Q: What can a binder do with a lone tryptophan on the surface of a single-stranded DNA binding protein? The target here is one from Caudoviricetes, the tailed phages, and the sequence may be only one domain of it.
Target sequence: MAIMAKKVSATARTASGREVRVYGELTADGSQVAVWSKAAHYGFYNLSRFDGGTLTASSFRKLLGVES
Starting binder, a 90-residue minibinder: DDISVKEFPFNLKGYTINTKIFEEGDILTVELALFSKNGKFLLQAAAKIDVSKKDPKFEVELFSPDEELKIKYRDLLEEAVKEAIKKYKQ

Backbone model:
């Protein structure tokens, strides 16, 4: 059983190639993950889009398309 | 996906609000992004509303690493959820 995190972050690259810190936070009902950076919202993602249906550092990085 | 989704922007008190509403049965999930008058992203908010009830109650969750932004914009975003539902029904 994977340990689910309520909050995660990872470094991702913008379309311009600059690195930004991206944050993810599980909603109170546990169904979605709010995703944002200081400069931009990324939206809310259904937990089913995450690997294994759970929010972990690994599944968050996979969703962002960054190296694990 | 058997979830109905509608996305639209609107303005409230000079702020731009990008809205995404998911409707699944009697539950609306309202997701907002708040932007300043200059177009700067400020924070995101979410609420779930059971519309099968005559007077649905909901709590707005705020998402930002900056607690001062959550305090500053809480009332505006609570108002924005109500306005978003009204516009969704139009």
């Amino acid at each position: 059983m994977a340990i689910m995190a309520k909050k995660v972050s990872a470094t991702a690259r913008t379309a311009s190639g600059r690195e930004v810190r991206v944050y993810g936070e599980l909603t109170a009902d546990g169904s979605q993950v709010a995703v944002w950076s200081k400069a931009a919202h990324y939206g809310f993602y259904n937990l089913s889009r995450f690997d294994g249906g759970t929010l972990t550092a690994s599944s968050f990085r996979k969703l962002l398309g960054v190296e694990s | 996906d058997d979830i109905s989704v509608k996305e639209f922007p609107f303005n409230l008190k000079g702020y731009t609000i990008n809205t995404k509403i998911f409707e699944e049965g009697d539950i609306l999930t309202v997701e907002l992004a708040l932007f300043s008058k200059n177009g700067k992203f400020l924070l995101q908010a979410a609420a779930k509303i059971d519309v099968s009830k005559k007077d649905p109650k909901f709590e707005v969750e705020l998402f930002s690493p900056d607690e001062e932004l959550k305090i500053k914009y809480r009332d505006l975003l609570e108002e924005a959820v109500k306005e978003a539902i009204k516009k969704y029904k139009q």

A: It can lay aromatic side chains against it. In the starting model, the binder's Phe41 and Phe63 both touch the target's Trp36, as does the binder's Pro65. Around that patch the target offers Phe44 and His41, the acidic Asp29, and exposed backbone near Ala28. Everything here is computed: the structures are models, and each binding change reflects how a structure prediction model scores that variant's interface. Nobody has measured whether any of these designs binds.

Q: Take the first mutant: p.Glu31Tyr and p.Phe35Gln on strand 3, with p.Phe63Met on strand 5. How does it compare with the start?

A: It is a poorer predicted binder, so the start remains the best design so far. Before the change, Glu31 hydrogen-bonds to the target's Gln32 and touches Phe44, Phe35 rests on His41, and Phe63 reaches Glu25, Thr27, Ala34, Trp36 and Phe44. The mutant's pose is too uncertain to read new contacts from. Losing two aromatic rings from a largely nonpolar surface may contribute, but the three substitutions can't be separated.

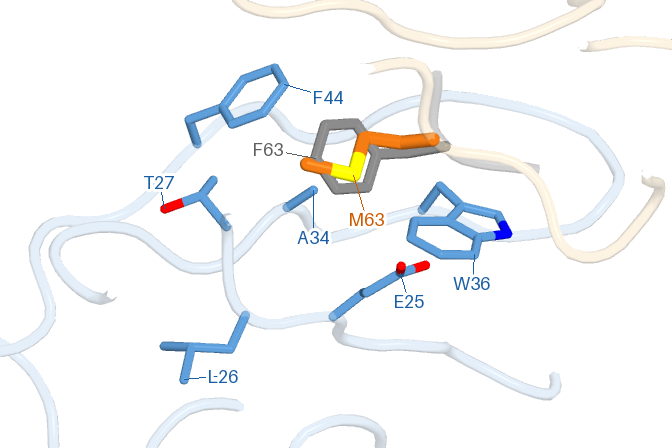
Close-up of p.Phe63Met, with the old side chain gray, the new one orange and the target's Glu25, Leu26, Thr27, Ala34, Trp36 and Phe44 blue. In every panel, a dashed line is a polar contact in that particular model; the discussion ignores those that don't recur across predictions.

Q: What about p.Ala45Ile alone, on strand 4?

A: The predicted effect is negative, and Ala45 stays. In the best design so far, this small side chain only grazes the target's Phe44. The model doesn't place the isoleucine mutant reliably, so there is little to explain the drop; the extra bulk may simply be hard to accommodate.

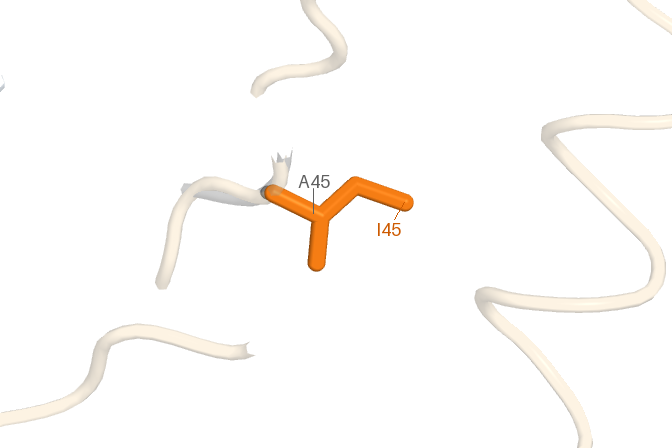
Close-up of p.Ala45Ile, laid onto the earlier design's pose, with no target residue close enough to be drawn.

Q: Now p.Glu31Asn, back on strand 3, by itself?

A: This mutant is more likely to bind, by the model, and p.Glu31Asn carries forward. Asn31 keeps both of Glu31's contacts, the hydrogen bond to the target's Gln32 and the touch on Phe44. Elsewhere, the binder's Lys48 gains a hydrogen bond to the target's Ser31. A likely reason is that a neutral amide suits the uncharged Gln32 at least as well as a full negative charge does.

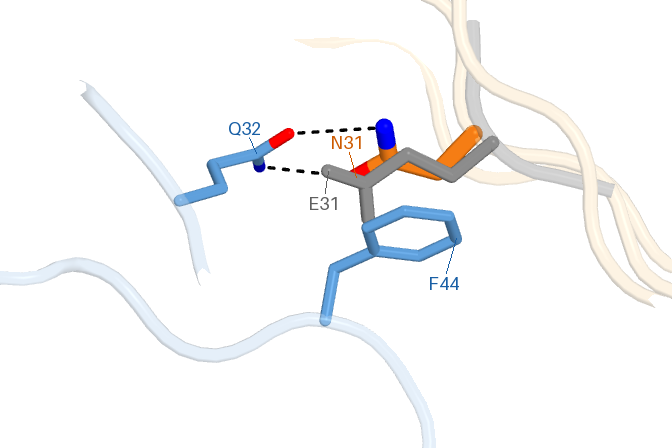
Close-up of p.Glu31Asn with the target's Gln32 and Phe44.

Q: And p.Lys48Pro, on strand 4?

A: Predicted affinity decreases, so Lys48 is kept. That lysine forms a salt bridge with the target's Asp29 and, in the best design so far, a hydrogen bond to Ser31. Proline has no charge to offer Asp29, which probably accounts for at least part of the loss. The mutant's own pose is not predicted firmly enough to show what replaces those contacts.

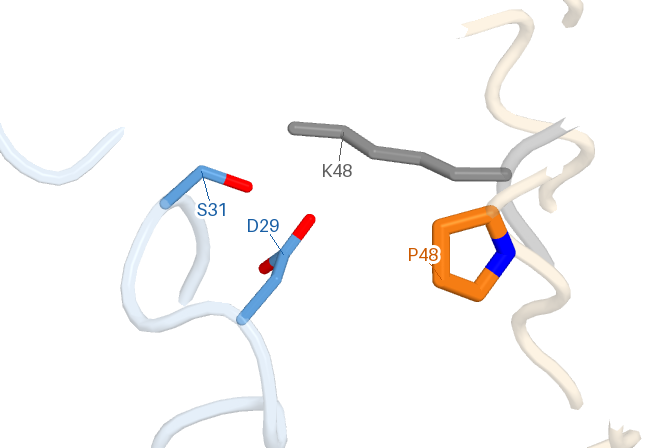
Close-up of p.Lys48Pro with the target's Asp29 and Ser31.

Q: The next mutant pairs p.Phe22Tyr on strand 2 with p.Ala46Glu on strand 4. What happens?

A: It is a much poorer predicted binder, and neither substitution is kept. Phe22 makes only marginal contact with the target's Gln32, while Ala46 sits against Phe44. No dependable pose emerges for the pair. A charged glutamate facing the phenylalanine ring is a plausible problem, though the tyrosine came in with it and could share the blame.

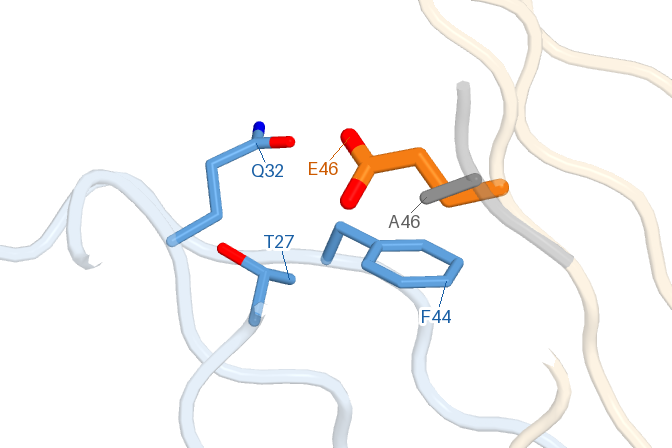
Close-up of p.Ala46Glu with the target's Thr27, Gln32 and Phe44.

Q: Three together this time: p.Phe35Leu, p.Ala46Asp and p.Glu61Ala, on strands 3, 4 and 5?

A: This combination is expected to hurt, and by a large margin; the best design so far is unchanged. It alters Phe35's contact with the target's His41, Ala46's contact with Phe44, and Glu61's place beside Thr27 and Ala28, where its side chain hydrogen-bonds to the backbone of Ala28. Alanine cannot make that side-chain hydrogen bond, and aspartate brings charge to a nonpolar spot. Which matters more is unclear, since the mutant's pose is unreliable.

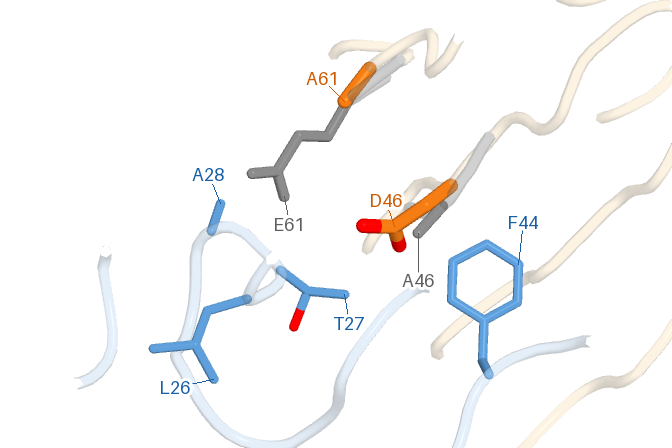
Close-up of p.Ala46Asp and p.Glu61Ala with the target's Leu26, Thr27, Ala28 and Phe44.

Q: How does p.Gln44Leu do as a single substitution on strand 4?

A: Predicted affinity is essentially unchanged, so Gln44 stays for now. Its side chain hydrogen-bonds to the backbone of the target's Val35 and Gly43 and touches His41 and Phe44. Leu44 gives up those hydrogen bonds but touches Ala34, Trp36, His41, Gly43 and Phe44. The Lys48 hydrogen bond to Ser31 also disappears. Wider nonpolar contact may roughly offset the lost polar ones.

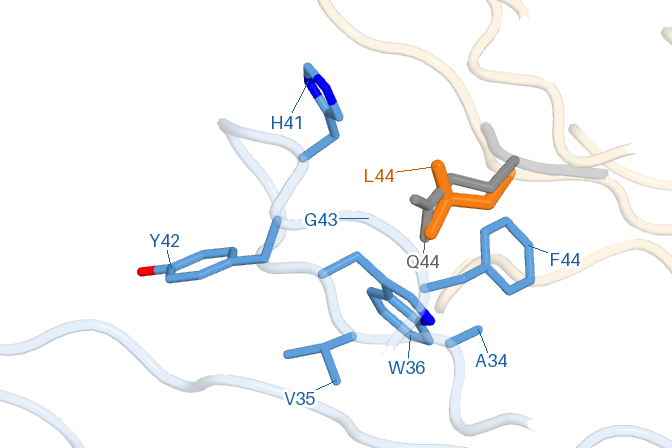
Close-up of p.Gln44Leu with the target's Ala34, Val35, Trp36, His41, Tyr42, Gly43 and Phe44.

Q: And p.Glu61Gln, alone on strand 5?

A: Again, the model sees about the same binder, and the substitution is not adopted. Gln61 still touches the target's Thr27 and Ala28, and its side chain now hydrogen-bonds to the backbone of Leu26 as well as Ala28. Against that, Lys48 loses its hydrogen bond to Ser31. The amide evidently can serve this stretch of backbone without a charge, but the added bond brings no predicted gain by itself.

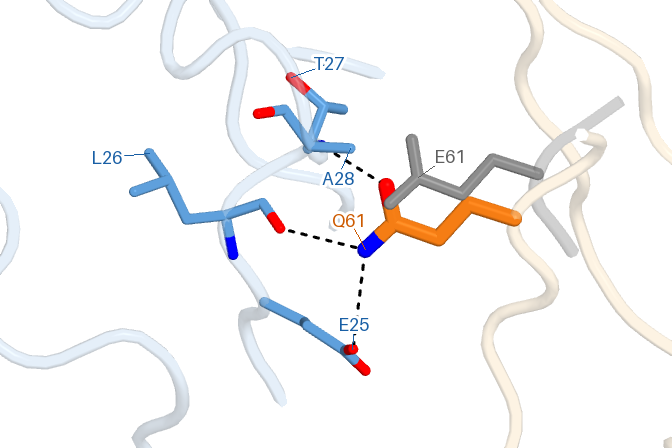
Close-up of p.Glu61Gln with the target's Glu25, Leu26, Thr27 and Ala28.

Q: Suppose p.Gln44Leu and p.Glu61Gln are made together, along with p.Pro65Thr in the loop after strand 5?

A: This mutant is a far better predicted binder, and all three substitutions carry forward. Leu44 touches the target's Ala34, His41, Gly43 and Phe44, and Gln61 keeps its hydrogen bonds to the backbone of Leu26 and Ala28. At position 65, proline's contact with Trp36 gives way to threonine's contact with Tyr23. The Lys48 to Ser31 hydrogen bond is absent here too. Since the first two substitutions are each neutral alone, the gain depends either on Thr65 or on the combination; p.Pro65Thr is never tested by itself, so the contacts can't settle it.

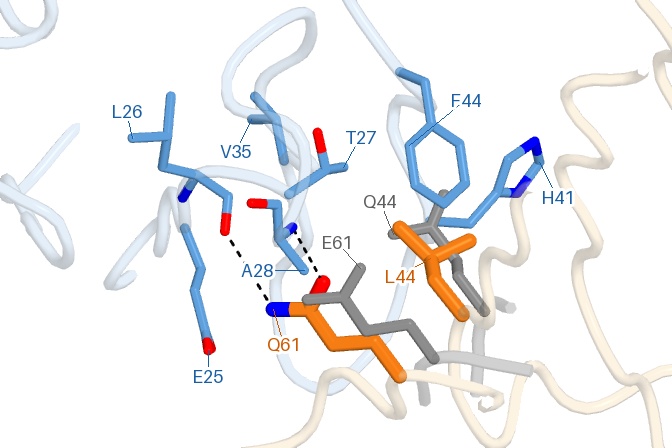
Close-up of p.Gln44Leu and p.Glu61Gln with the target's Glu25, Leu26, Thr27, Ala28, Val35, His41 and Phe44.

Q: From that design, what do p.Asn31Phe, p.Leu44Tyr and p.Gln61His do together?

A: They make it much less likely to bind, by the model, and none is kept. The trio replaces Asn31, which hydrogen-bonds to the target's Gln32; Leu44, which lies among Ala34, His41, Gly43 and Phe44; and Gln61, which bonds to the backbone of Leu26 and Ala28. All three newcomers are larger rings, so crowding is a reasonable suspicion. Without a trustworthy pose, it remains only that.

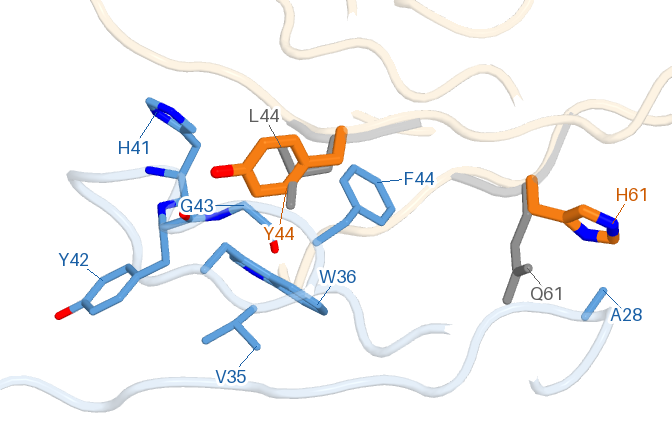
Close-up of p.Leu44Tyr and p.Gln61His, laid onto the earlier design's pose, with the target's Ala28, Val35, Trp36, His41, Tyr42, Gly43 and Phe44.

Q: Next, p.Ala46Val on strand 4 with p.Asp75Lys on helix 1?

A: The pair leaves predicted binding about where it was, so the best design so far stands. Val46 keeps Ala46's contact with the target's Phe44 and adds one with Thr27. Position 75 has no steady contact with the target before or after. A slightly larger nonpolar side chain seems tolerated at 46, with no visible benefit.

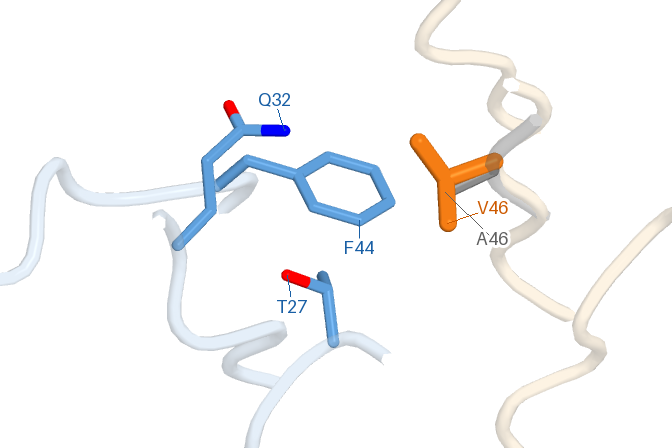
Close-up of p.Ala46Val with the target's Thr27, Gln32 and Phe44.

Q: What if p.Phe35Leu, p.Phe41Trp and p.Gln61Asn are combined?

A: The result is a poorer predicted binder, and all three are dropped. Trp41 preserves Phe41's contacts with the target's Trp36, Ala39, Ala40 and His41, and its side chain adds hydrogen bonds to the backbone of Ser37 and Lys38. Leu35, however, loses Phe35's contact with His41. Asn61 keeps the bond to Ala28's backbone but loses the one to Leu26 and the touch on Thr27, perhaps because its side chain is shorter. Thr65 gains contact with Trp36. The losses at 35 and 61 may outweigh the gains, though no single substitution is isolated.

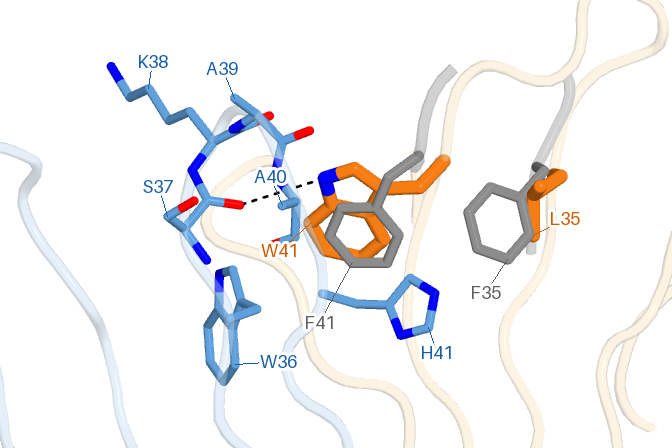
Close-up of p.Phe41Trp and p.Phe35Leu with the target's Trp36, Ser37, Lys38, Ala39, Ala40 and His41.

Q: And p.Phe35Tyr, p.Phe41Met and p.Phe63Leu, which touch three phenylalanines at once?

A: Predicted affinity decreases sharply, and the phenylalanines remain. Together they cover the target's His41, the stretch from Trp36 through Ala39 and Ala40, and the patch formed by Glu25, Thr27, Ala34, Trp36 and Phe44. The mutant gives no pose worth interpreting. Two of the three rings become flexible aliphatic chains, which likely weakens contact with Trp36, but the shares can't be divided.

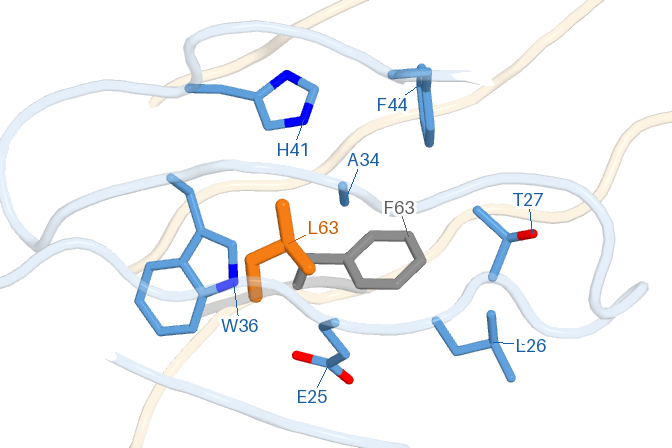
Close-up of p.Phe63Leu with the target's Glu25, Leu26, Thr27, Ala34, Trp36, His41 and Phe44.

Q: What does p.Asn18Glu on strand 2 change?

A: Nothing noticeable: the model rates the mutant about equal, and Asn18 stays. Neither side chain has a steady contact with the target, which fits the flat result.

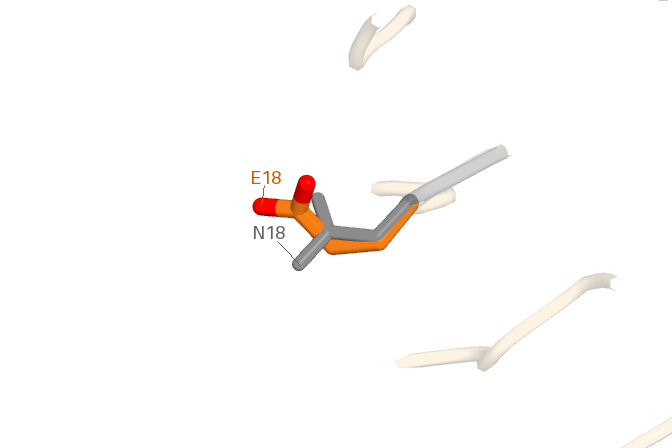
Close-up of p.Asn18Glu, with no target residue close enough to be drawn.

Q: Then p.Phe22Tyr returns, now with p.Gln61Arg?

A: This mutant is a much poorer predicted binder, and the best design so far is unchanged. Tyr22 grazes the target's Gln32 just as Phe22 does. Arg61 makes a salt bridge with Glu25 but loses the hydrogen bonds to the backbone of Leu26 and Ala28 and the contacts with Thr27 and Ala28. One new charge pair probably doesn't repay those losses, although Tyr22 can't be cleared.

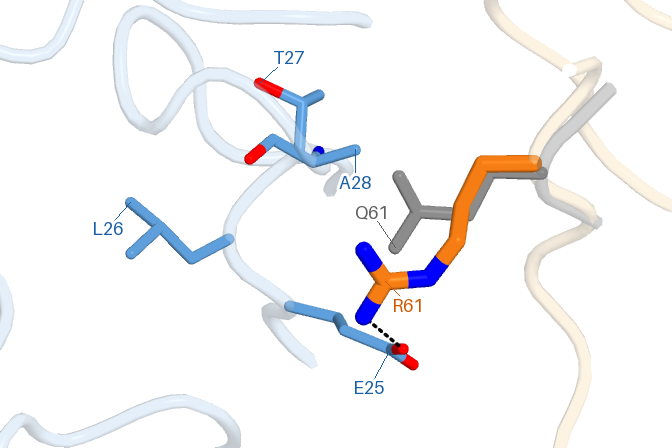
Close-up of p.Gln61Arg with the target's Glu25, Leu26, Thr27 and Ala28.

Q: Away from the interface, how about p.Asp1Ser at the start of the chain with p.Asn11Glu on strand 1?

A: The pair is expected to help, and both substitutions carry forward. Yet neither position has a steady contact with the target, before or after. The contacts don't explain the improvement, and nothing shows which substitution is responsible.

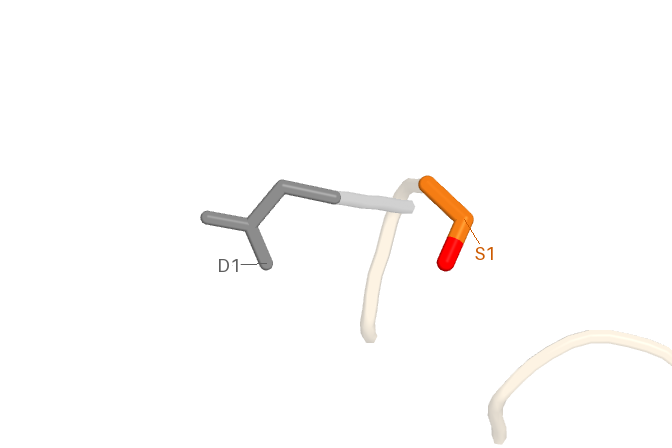
Close-up of p.Asp1Ser, with no target residue close enough to be drawn.

Q: And its neighbour, p.Asp2Asn?

A: No real change is predicted, so Asp2 is retained. This loop residue has no steady contact with the target in either form.

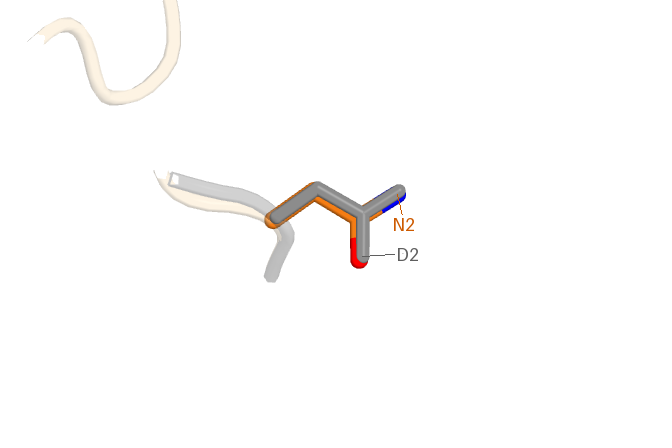
Close-up of p.Asp2Asn, with no target residue close enough to be drawn.

Q: What of p.Ser4Leu on strand 1 with p.Ser36Asp in a loop?

A: The mutant comes out level with the best design so far, and neither substitution is adopted. Both sites lack steady target contacts before and after.

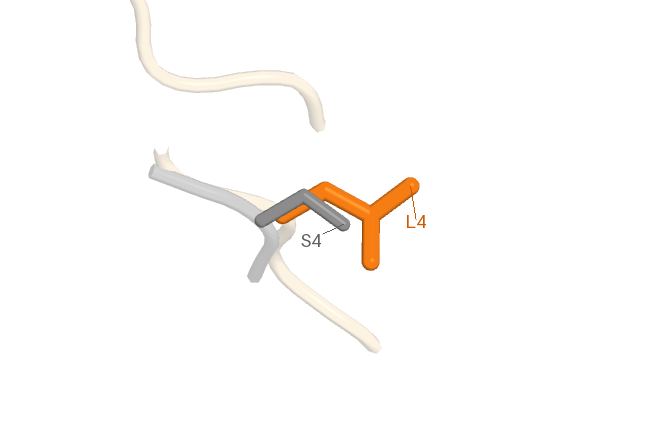
Close-up of p.Ser4Leu, with no target residue close enough to be drawn.

Q: So which design ends up best, and what does it carry?

A: The best is the mutant that added p.Asp1Ser and p.Asn11Glu to p.Glu31Asn, p.Gln44Leu, p.Glu61Gln and p.Pro65Thr. It is a far better predicted binder than the start, and its modelled interface is confident.
Final binder: SDISVKEFPFELKGYTINTKIFEEGDILTVNLALFSKNGKFLLLAAAKIDVSKKDPKFEVQLFSTDEELKIKYRDLLEEAVKEAIKKYKQ

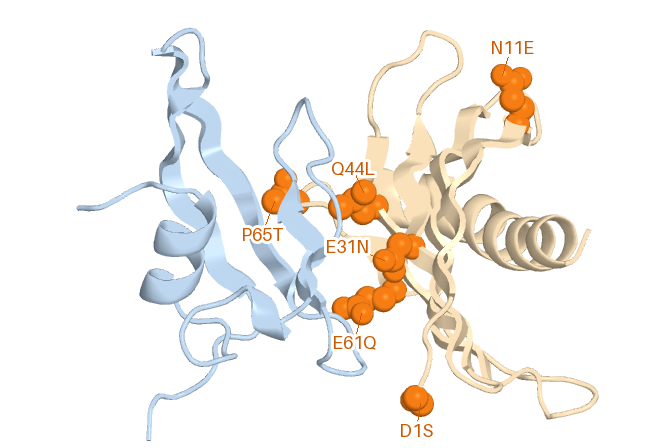
The whole final complex, with the target pale blue, the binder pale orange and the side chains that differ from the start shown as orange spheres.

Q: What, then, does this target want from a binder?

A: The predictions favor an aromatic and nonpolar core with a few well-placed polar contacts. Phenylalanines at 35, 41 and 63 cover the target's His41, Trp36 and Phe44; every replacement tried there sits in a poorer mutant, always alongside other changes. Position 44 accepts glutamine or leucine, with leucine part of the large gain. Position 46 favors a small nonpolar side chain: valine appears tolerated, while both acidic replacements occur in much poorer combinations. Ala45 is best left small.

At the edges, Lys48 should keep its positive charge for Asp29. Position 31 favors asparagine, which bonds to Gln32. Position 61 suits glutamine or glutamate, whose side chains reach the backbone near Ala28; alanine, asparagine, histidine and arginine all appear in poorer mutants, though never alone. Threonine at 65 belongs to the most successful combination, but its own share is unknown. Changes far from the target mostly do little, and the one helpful pair, at 1 and 11, remains unexplained.